Point mutations in a nanobody directed at a Magnetobacterium STAS protein

The target was the sulfate transporter/antisigma-factor antagonist STAS from Magnetobacterium, possibly a single domain of it: MLVNMERNKTMHRLTVDGEMTIVNAVELKKVFVDSLEGCSEVEVDLSRVSEFDSAGFQLLLALKLATQKQNKGFRVTAHSPSTTQALKLYNMKGEF

The starting nanobody (VHH) was: EVQLVESGGGLVQAGGSLRLSCVASGITIDDAFMAWYRQPPGNERDWVATIWDDLTAYADSVKGRFTVSRDNAKNTLYLQMNSLEPEDTATYYCWDFDTYIWGQGTLVTVSS

Predicted structure:
């Protein structure tokens, strides 16, 4: 399964296993939007992300923005080589 | 066919302002998830700004100087660029999340 969501009290934890690219972006968006329901914080584990492109970056950014607007917590708990490299390229390595 | 067409680029002095436009056809941009990127000469394409519905975000290098906005009646995305610096010199592209379509780009040159 590309994205798994665990609910622990008021925290939702998303684990992405596979590509965060245009190929999967629509499915990822649906799960990311659903993760905002019924929580006070969202955590994202990217450690198993095998590919990460501009669509993946924008999706991660959109999730962060949505949590900020809803006054919810947000953090990325782990990275993969692909997400580390892409975020460095975009000068965003401190933001996730 | 979906198309995004950027315009408004040109030569501007440092400290000046410029407004870029991205006209969409084949899609409506109401509540769209879109972004501006730029490619400095000889470098990779960098993220500049994102808009999704009423949410916006900016790269640190442009915060406070650039504003992304949308005019639904004209089906057009805008990038207002103020206090321009030579480091802002790049070809600017608009991008749509749902279609993964890029525009052709518009060149901005900021001279000191």
């Amino acid at each position: 399964m590309l994205v798994n969501m665990e609910r622990n009290k008021t925290m939702h934890r998303l684990t992405v296993d596979g590509e965060m690219t245009i190929v999967n972006a629509v499915e990822l968006k649906k799960v990311f939007v659903d993760s905002l329901e019924g929580c006070s914080e969202v955590e994202v584990d990217l450690s198993r992300v095998s590919e990460f492109d501009s669509a993946g970056f924008q999706l991660l950014l959109a999730l962060k923005l949505a949590t900020q607007k809803q006054n919810k917590g947000f953090r990325v708990t782990a990275h993969s080589p692909s997400t580390t490299q892409a975020l460095k390229l975009y000068n965003m390595k401190g933001e996730f | 066919e979906v198309q995004l067409v950027e315009s408004g680029g040109g030569l501007v002095q440092a400290g000046g302002s410029l407004r870029l436009s991205c006209v969409a056809s084949g899609i409506t941009i109401d509540d769209a998830f879109m972004a501006w990127y730029r490619q400095p000469p000889g470098n990779e394409r960098d993220w500049v700004a994102t808009i999704w519905d009423d949410l916006t975000a900016y790269a640190d290098s442009v915060k406070g100087r650039f504003t992304v906005s949308r005019d639904n009646a004209k089906n057009t995305l805008y990038l207002q660029m103020n206090s321009l610096e030579p480091e802002d010199t790049a070809t600017y592209y608009c991008w749509d999340f749902d279609t993964y379509i890029w525009g052709q780009g518009t060149l901005v040159t900021v001279s000191s």

The site was largely helical. It combined nonpolar target residues (Ala25, Phe57, Leu59, Leu61, Ala62, Leu65 and Ala66) with the polar Gln58 and the positively charged Lys29 and Lys69. The binder approached it with all three CDRs and part of its framework, notably Tyr37 and Trp47.

All structures and binding changes described here came from computational prediction, and none was measured. Each candidate carried one binder mutation and was compared with the template, the best design up to that point. Residues are numbered sequentially along each chain, without an antibody numbering scheme.

(1) As a result of D54Y, in CDR2, predicted affinity was lost. Binder Asp54 had formed a salt bridge with target Lys69, which the tyrosine only grazed. Binder Tyr37 gained packing against target Gln58, but this apparently did not make up for the missing charge pair. The starting design remained the template.

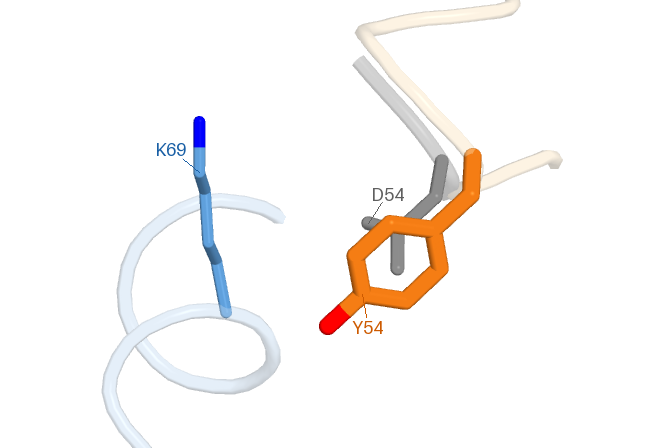
D54Y beside target Lys69, with the old binder laid onto the new pose; the old side chain is gray, the new one orange and target residues blue. Only one of the repeated predictions is pictured each time, with dashes for its possible hydrogen bonds; the text follows the consensus of the predictions, so the two can differ.

(2) In the presence of L55F, also in CDR2, modelled binding appeared diminished. Binder Leu55 had rested against target Leu65 and Lys69, whereas phenylalanine reached only Lys69. The rigid ring, although hydrophobic, seemed a poorer fit to Leu65. The mutation was dropped.

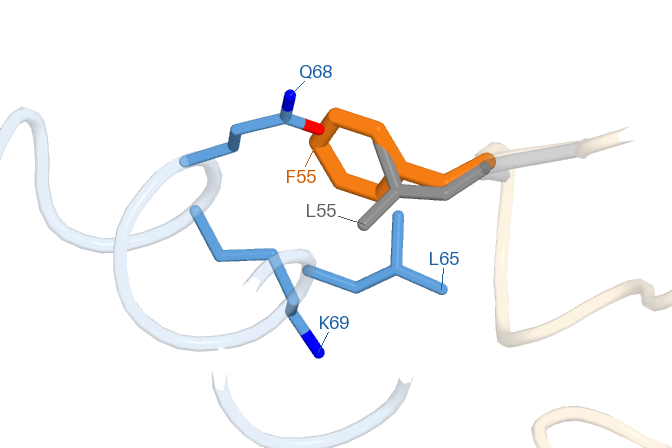
L55F with target Leu65, Gln68 and Lys69, the old binder laid onto the new pose.

(3) The binder with F97N, in CDR3, was predicted to be comparable to the template. Binder Phe97 had covered target Ala25, Lys29, Ala55 and Leu59. Asparagine lay against target Gln58 instead, and binder Trp95 lost its own contact with that residue. The contacts did not explain why giving up so much nonpolar packing cost nothing evident. The template was unchanged.

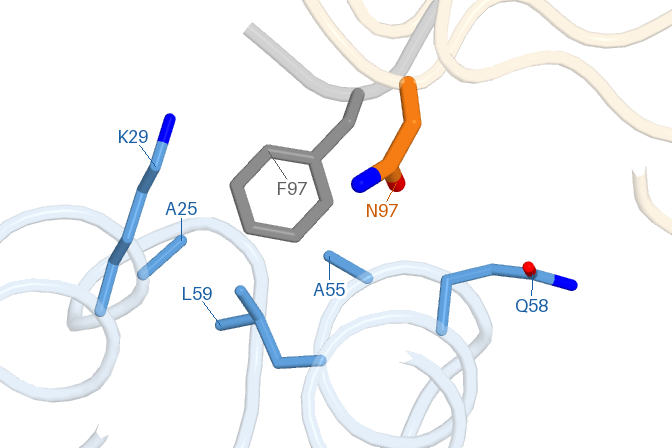
F97N with target Ala25, Lys29, Ala55, Gln58 and Leu59.

(4) D98N, in CDR3, was evaluated for its effect on predicted binding, and the call was neutral. The salt bridge from binder Asp98 to target Lys29 gave way to a marginal contact from the uncharged amide. This pair therefore seemed to contribute little, as is common for salt bridges that compete with water. Asp98 was kept.

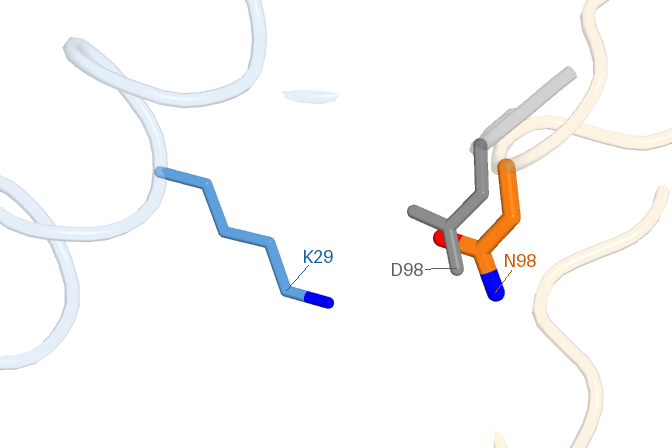
D98N with target Lys29.

(5) The F33L variant, altered in CDR1, was predicted to gain affinity. Binder Phe33 had pressed against target Gln58 and Ala62, and the smaller leucine touched both only lightly. Meanwhile, binder Phe97 reached target Val26, and binder Tyr100 formed a hydrogen bond to the backbone of target Ile22. Removing bulk here may have let CDR3 settle more favorably. This candidate became the template.

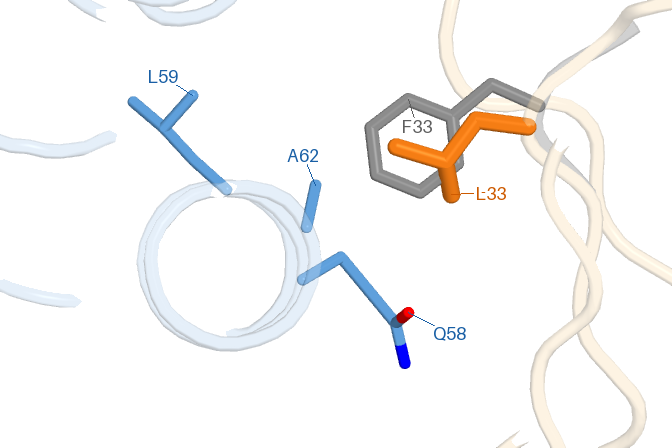
F33L with target Gln58, Leu59 and Ala62.

(6) As a result of L55F, now made on the F33L template, predicted affinity fell sharply. Phenylalanine again kept target Lys69 and gave up Leu65. Binder Trp52 also came away from target Lys29 and Val33, and binder Phe97 from Val26, while binder Tyr100 gained contact with target Ala55. The ring thus appeared to disturb packing well beyond its own position, and it was not retained.

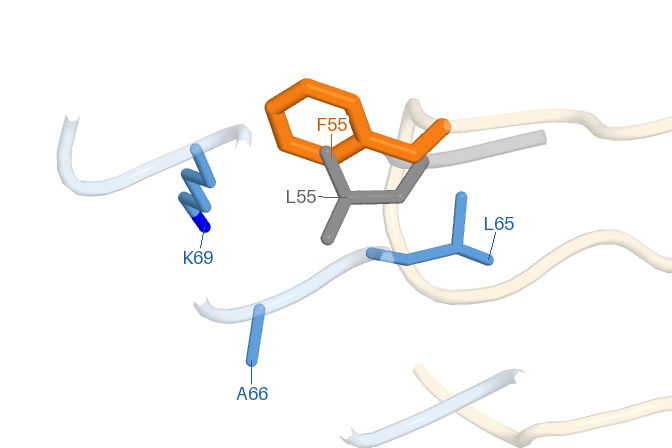
L55F with target Leu65, Ala66 and Lys69.

(7) In the presence of L55E, modelled binding appeared unaffected. Like leucine, glutamate lay along target Leu65 and Lys69, probably using its methylene groups. Binder Leu33 gained packing with target Lys29 and Ala62, as did binder Phe97 with Gln58. However, binder Thr50 lost target Leu61, and binder Ala57 lost both Leu61 and Leu65. These shifts may have cancelled out, and the template remained F33L.

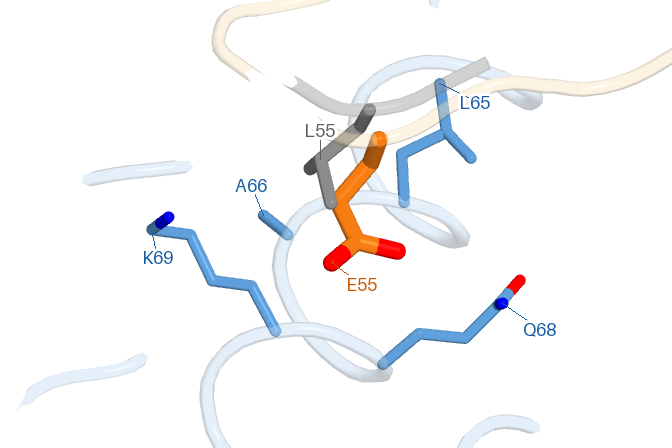
L55E with target Leu65, Ala66, Gln68 and Lys69.

(8) The binder with D53W, in CDR2, was a stronger predicted hit than the template. Binder Asp53 had formed a salt bridge with target Lys69 in the template, and tryptophan replaced this with packing against both Ala66 and Lys69. A broad indole can cover a small alanine and the aliphatic stem of a lysine together, which plausibly outweighed the charge pair. Binder Phe97 also gained target Gln58, while binder Ala57 lost Leu65. F33L/D53W became the template.

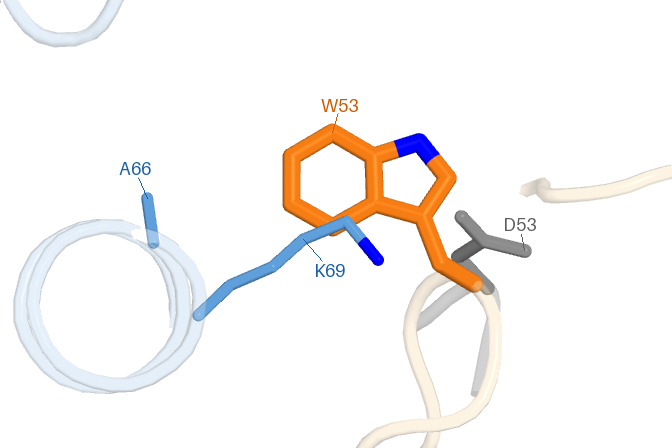
D53W with target Ala66 and Lys69.

(9) W95M, in CDR3, was evaluated for its effect on predicted binding, and the call was strongly unfavorable. Methionine preserved the contact that binder Trp95 had made with target Gln58, so the direct contacts did not account for the loss. Elsewhere, binder Trp53 left target Ala66, and binder Phe97 exchanged target Val26 for Ala55. The large, rigid indole may have helped to hold the loops in position. Trp95 was kept.

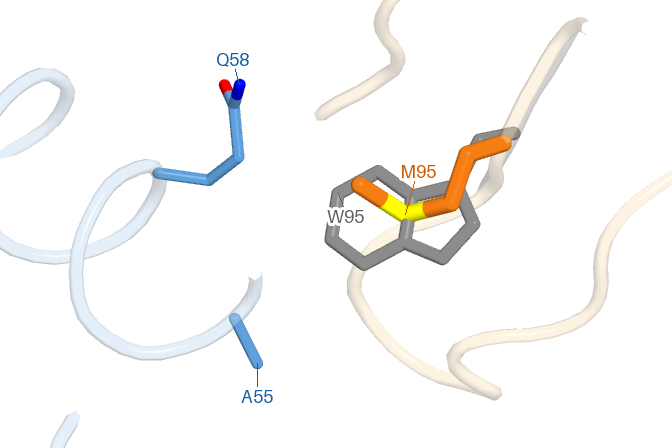
W95M with target Ala55 and Gln58.

(10) The F97W variant was predicted to lose much of the template's affinity. Like binder Phe97, tryptophan contacted target Ala25, Lys29, Gln58 and Leu59, but it touched Ala55 in place of Val26. In CDR2, Trp52 lost target Lys29 and Trp53 lost Ala66, although binder Leu33 gained target Gln58 and binder Ala57 regained Leu65. The larger ring may have shifted the binder at the expense of its CDR2 tryptophans. It was not carried forward.

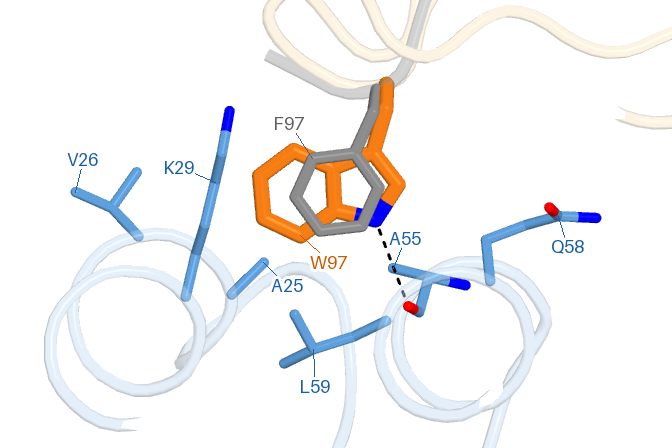
F97W with target Ala25, Val26, Lys29, Ala55, Gln58 and Leu59.

(11) As a result of L33S, a large part of the predicted affinity was lost. Binder Leu33 had only brushed target Lys29, Gln58 and Ala62, yet with serine the complex could not be modelled reliably, leaving no new contacts to interpret. Since leucine had improved on phenylalanine, the position seemed to prefer a nonpolar side chain of intermediate size. Leu33 stayed.

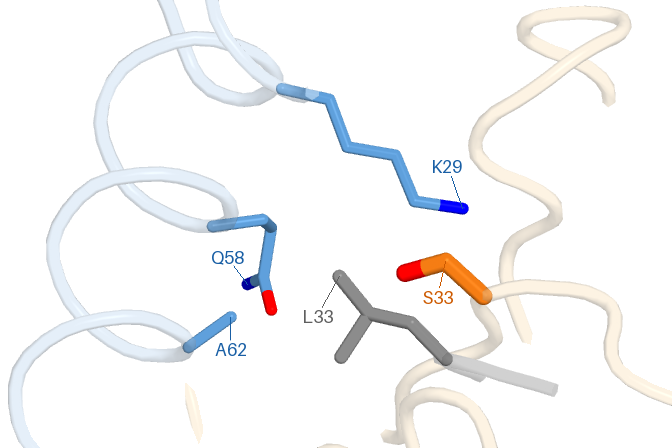
L33S with target Lys29, Gln58 and Ala62.

(12) In the presence of D54P, modelled binding appeared greatly diminished. Binder Asp54 made only slight contact with target Lys69 in this template, and proline made no consistent contact with the target. Nearby, binder Trp52 lost target Lys29 and Ala62, and binder Trp53 lost Ala66. Besides removing the charge, proline restricts the backbone and lacks an amide hydrogen, so it may have distorted CDR2. The template was unchanged.

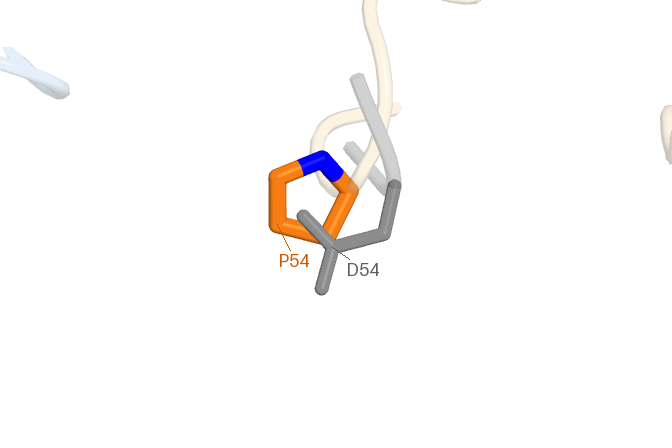
D54P, with the old binder laid onto the new pose and no target residue close enough to be drawn.

(13) The binder with L55E, this time on the F33L/D53W template, was a stronger predicted hit. Glutamate preserved the contacts of binder Leu55 with target Leu65 and Lys69, and it also reached Gln68, adding both packing and a hydrogen bond. That bond had been absent in candidate 7, where the same mutation was neutral. The presence of binder Trp53 may have positioned the loop so that the carboxylate could reach the amide. F33L/D53W/L55E became the template.

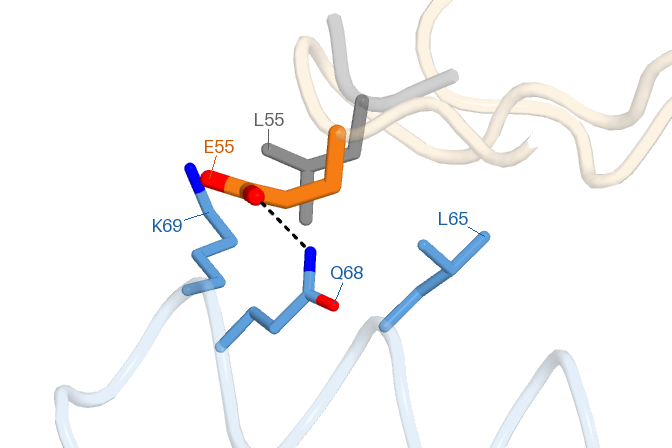
L55E with target Leu65, Gln68 and Lys69.

(14) W53S was evaluated for its effect on predicted binding, and the call was unfavorable. Serine still touched target Lys69 but did not extend to Ala66, which binder Trp53 had covered. Together with candidate 8, this suggested that the value of tryptophan lay in its broad surface. Trp53 was retained.

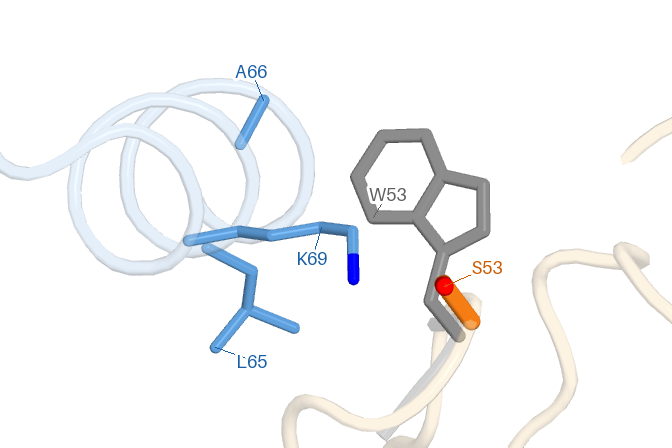
W53S with target Leu65, Ala66 and Lys69.

(15) The E55D variant was predicted to lose affinity by a wide margin. Aspartate, one methylene shorter than binder Glu55, contacted only target Lys69, forfeiting Leu65 and Gln68 along with the hydrogen bond. Binder Trp53 also parted from target Ala66 and Lys69, while binder Trp95 gained Ala55. Because the charge was conserved, reach appeared to be the deciding property. Glu55 stayed.

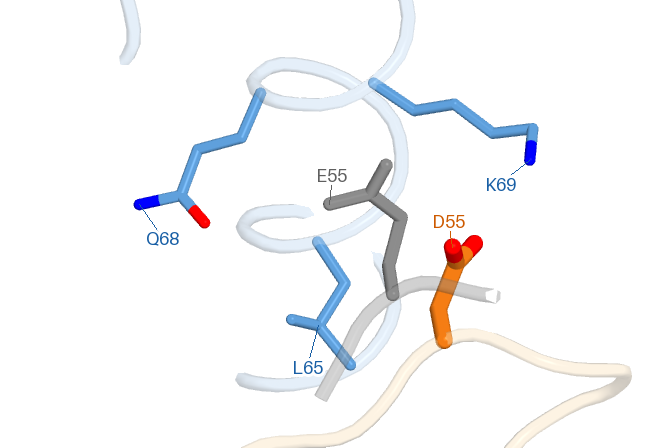
E55D with target Leu65, Gln68 and Lys69.

(16) As a result of F97E, predicted affinity dropped steeply. Glutamate formed a salt bridge with target Lys29 but abandoned the packing of binder Phe97 against Ala25, Val26, Lys29, Gln58 and Leu59. Binder Trp52 exchanged target Lys29 and Val33 for Ala66, which binder Trp53 lost, and binder Thr50 and Ala57 gained target Leu61. Neutral asparagine had been tolerated here in the starting design, so the cost may have come from placing a charge against a mostly nonpolar patch, or from the different template. The mutation was discarded.

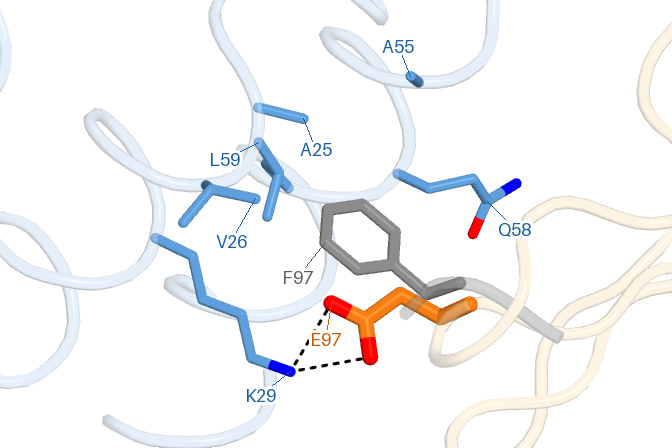
F97E with target Ala25, Val26, Lys29, Gln58 and Leu59.

The best design overall was candidate 13, F33L/D53W/L55E, which had a confidently modelled interface and was predicted to bind far better than the starting nanobody: EVQLVESGGGLVQAGGSLRLSCVASGITIDDALMAWYRQPPGNERDWVATIWWDETAYADSVKGRFTVSRDNAKNTLYLQMNSLEPEDTATYYCWDFDTYIWGQGTLVTVSS

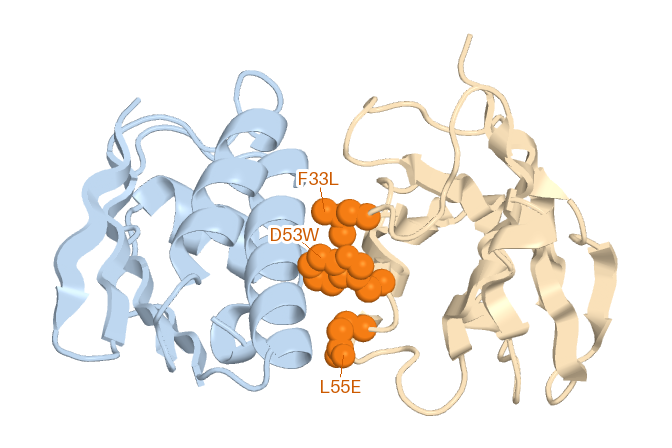
The whole final complex, with the target in pale blue, the binder in pale orange and the side chains that differ from the start as orange spheres.

Taken together, the predictions favored a CDR2 that fitted closely along the target helix from Ala62 to Lys69. This meant a broad aromatic at binder position 53 to cover target Ala66 and Lys69, and aspartate at 54, which paired with Lys69 in the final model. Position 55 needed to reach target Leu65, and alongside Trp53 glutamate served best, also hydrogen bonding to Gln68. Elsewhere, the favored binder residues were a medium-sized nonpolar leucine at 33 near target Ala62, tryptophan at 95 against Gln58, and phenylalanine at 97 over Ala25, Val26 and Leu59, although asparagine had matched it in the starting design.

Several binder residues contributed to the modelled interface but were never varied. Trp47 lay against target Phe57, Leu61 and Met92, and Trp52 against Lys29, Val33 and Ala62. Tyr37 and Thr50 hydrogen bonded to target Gln58, and Tyr100 to the backbone of Ile22.

The predictions disfavored serine at binder position 33 or 53, tyrosine or proline at 54, phenylalanine or aspartate at 55, methionine at 95, and tryptophan or glutamate at 97. Salt bridges to target Lys29 appeared to offer little. The predictions generally favored side chains of the right size and reach that left the packing of binder Trp52 and Trp53 intact.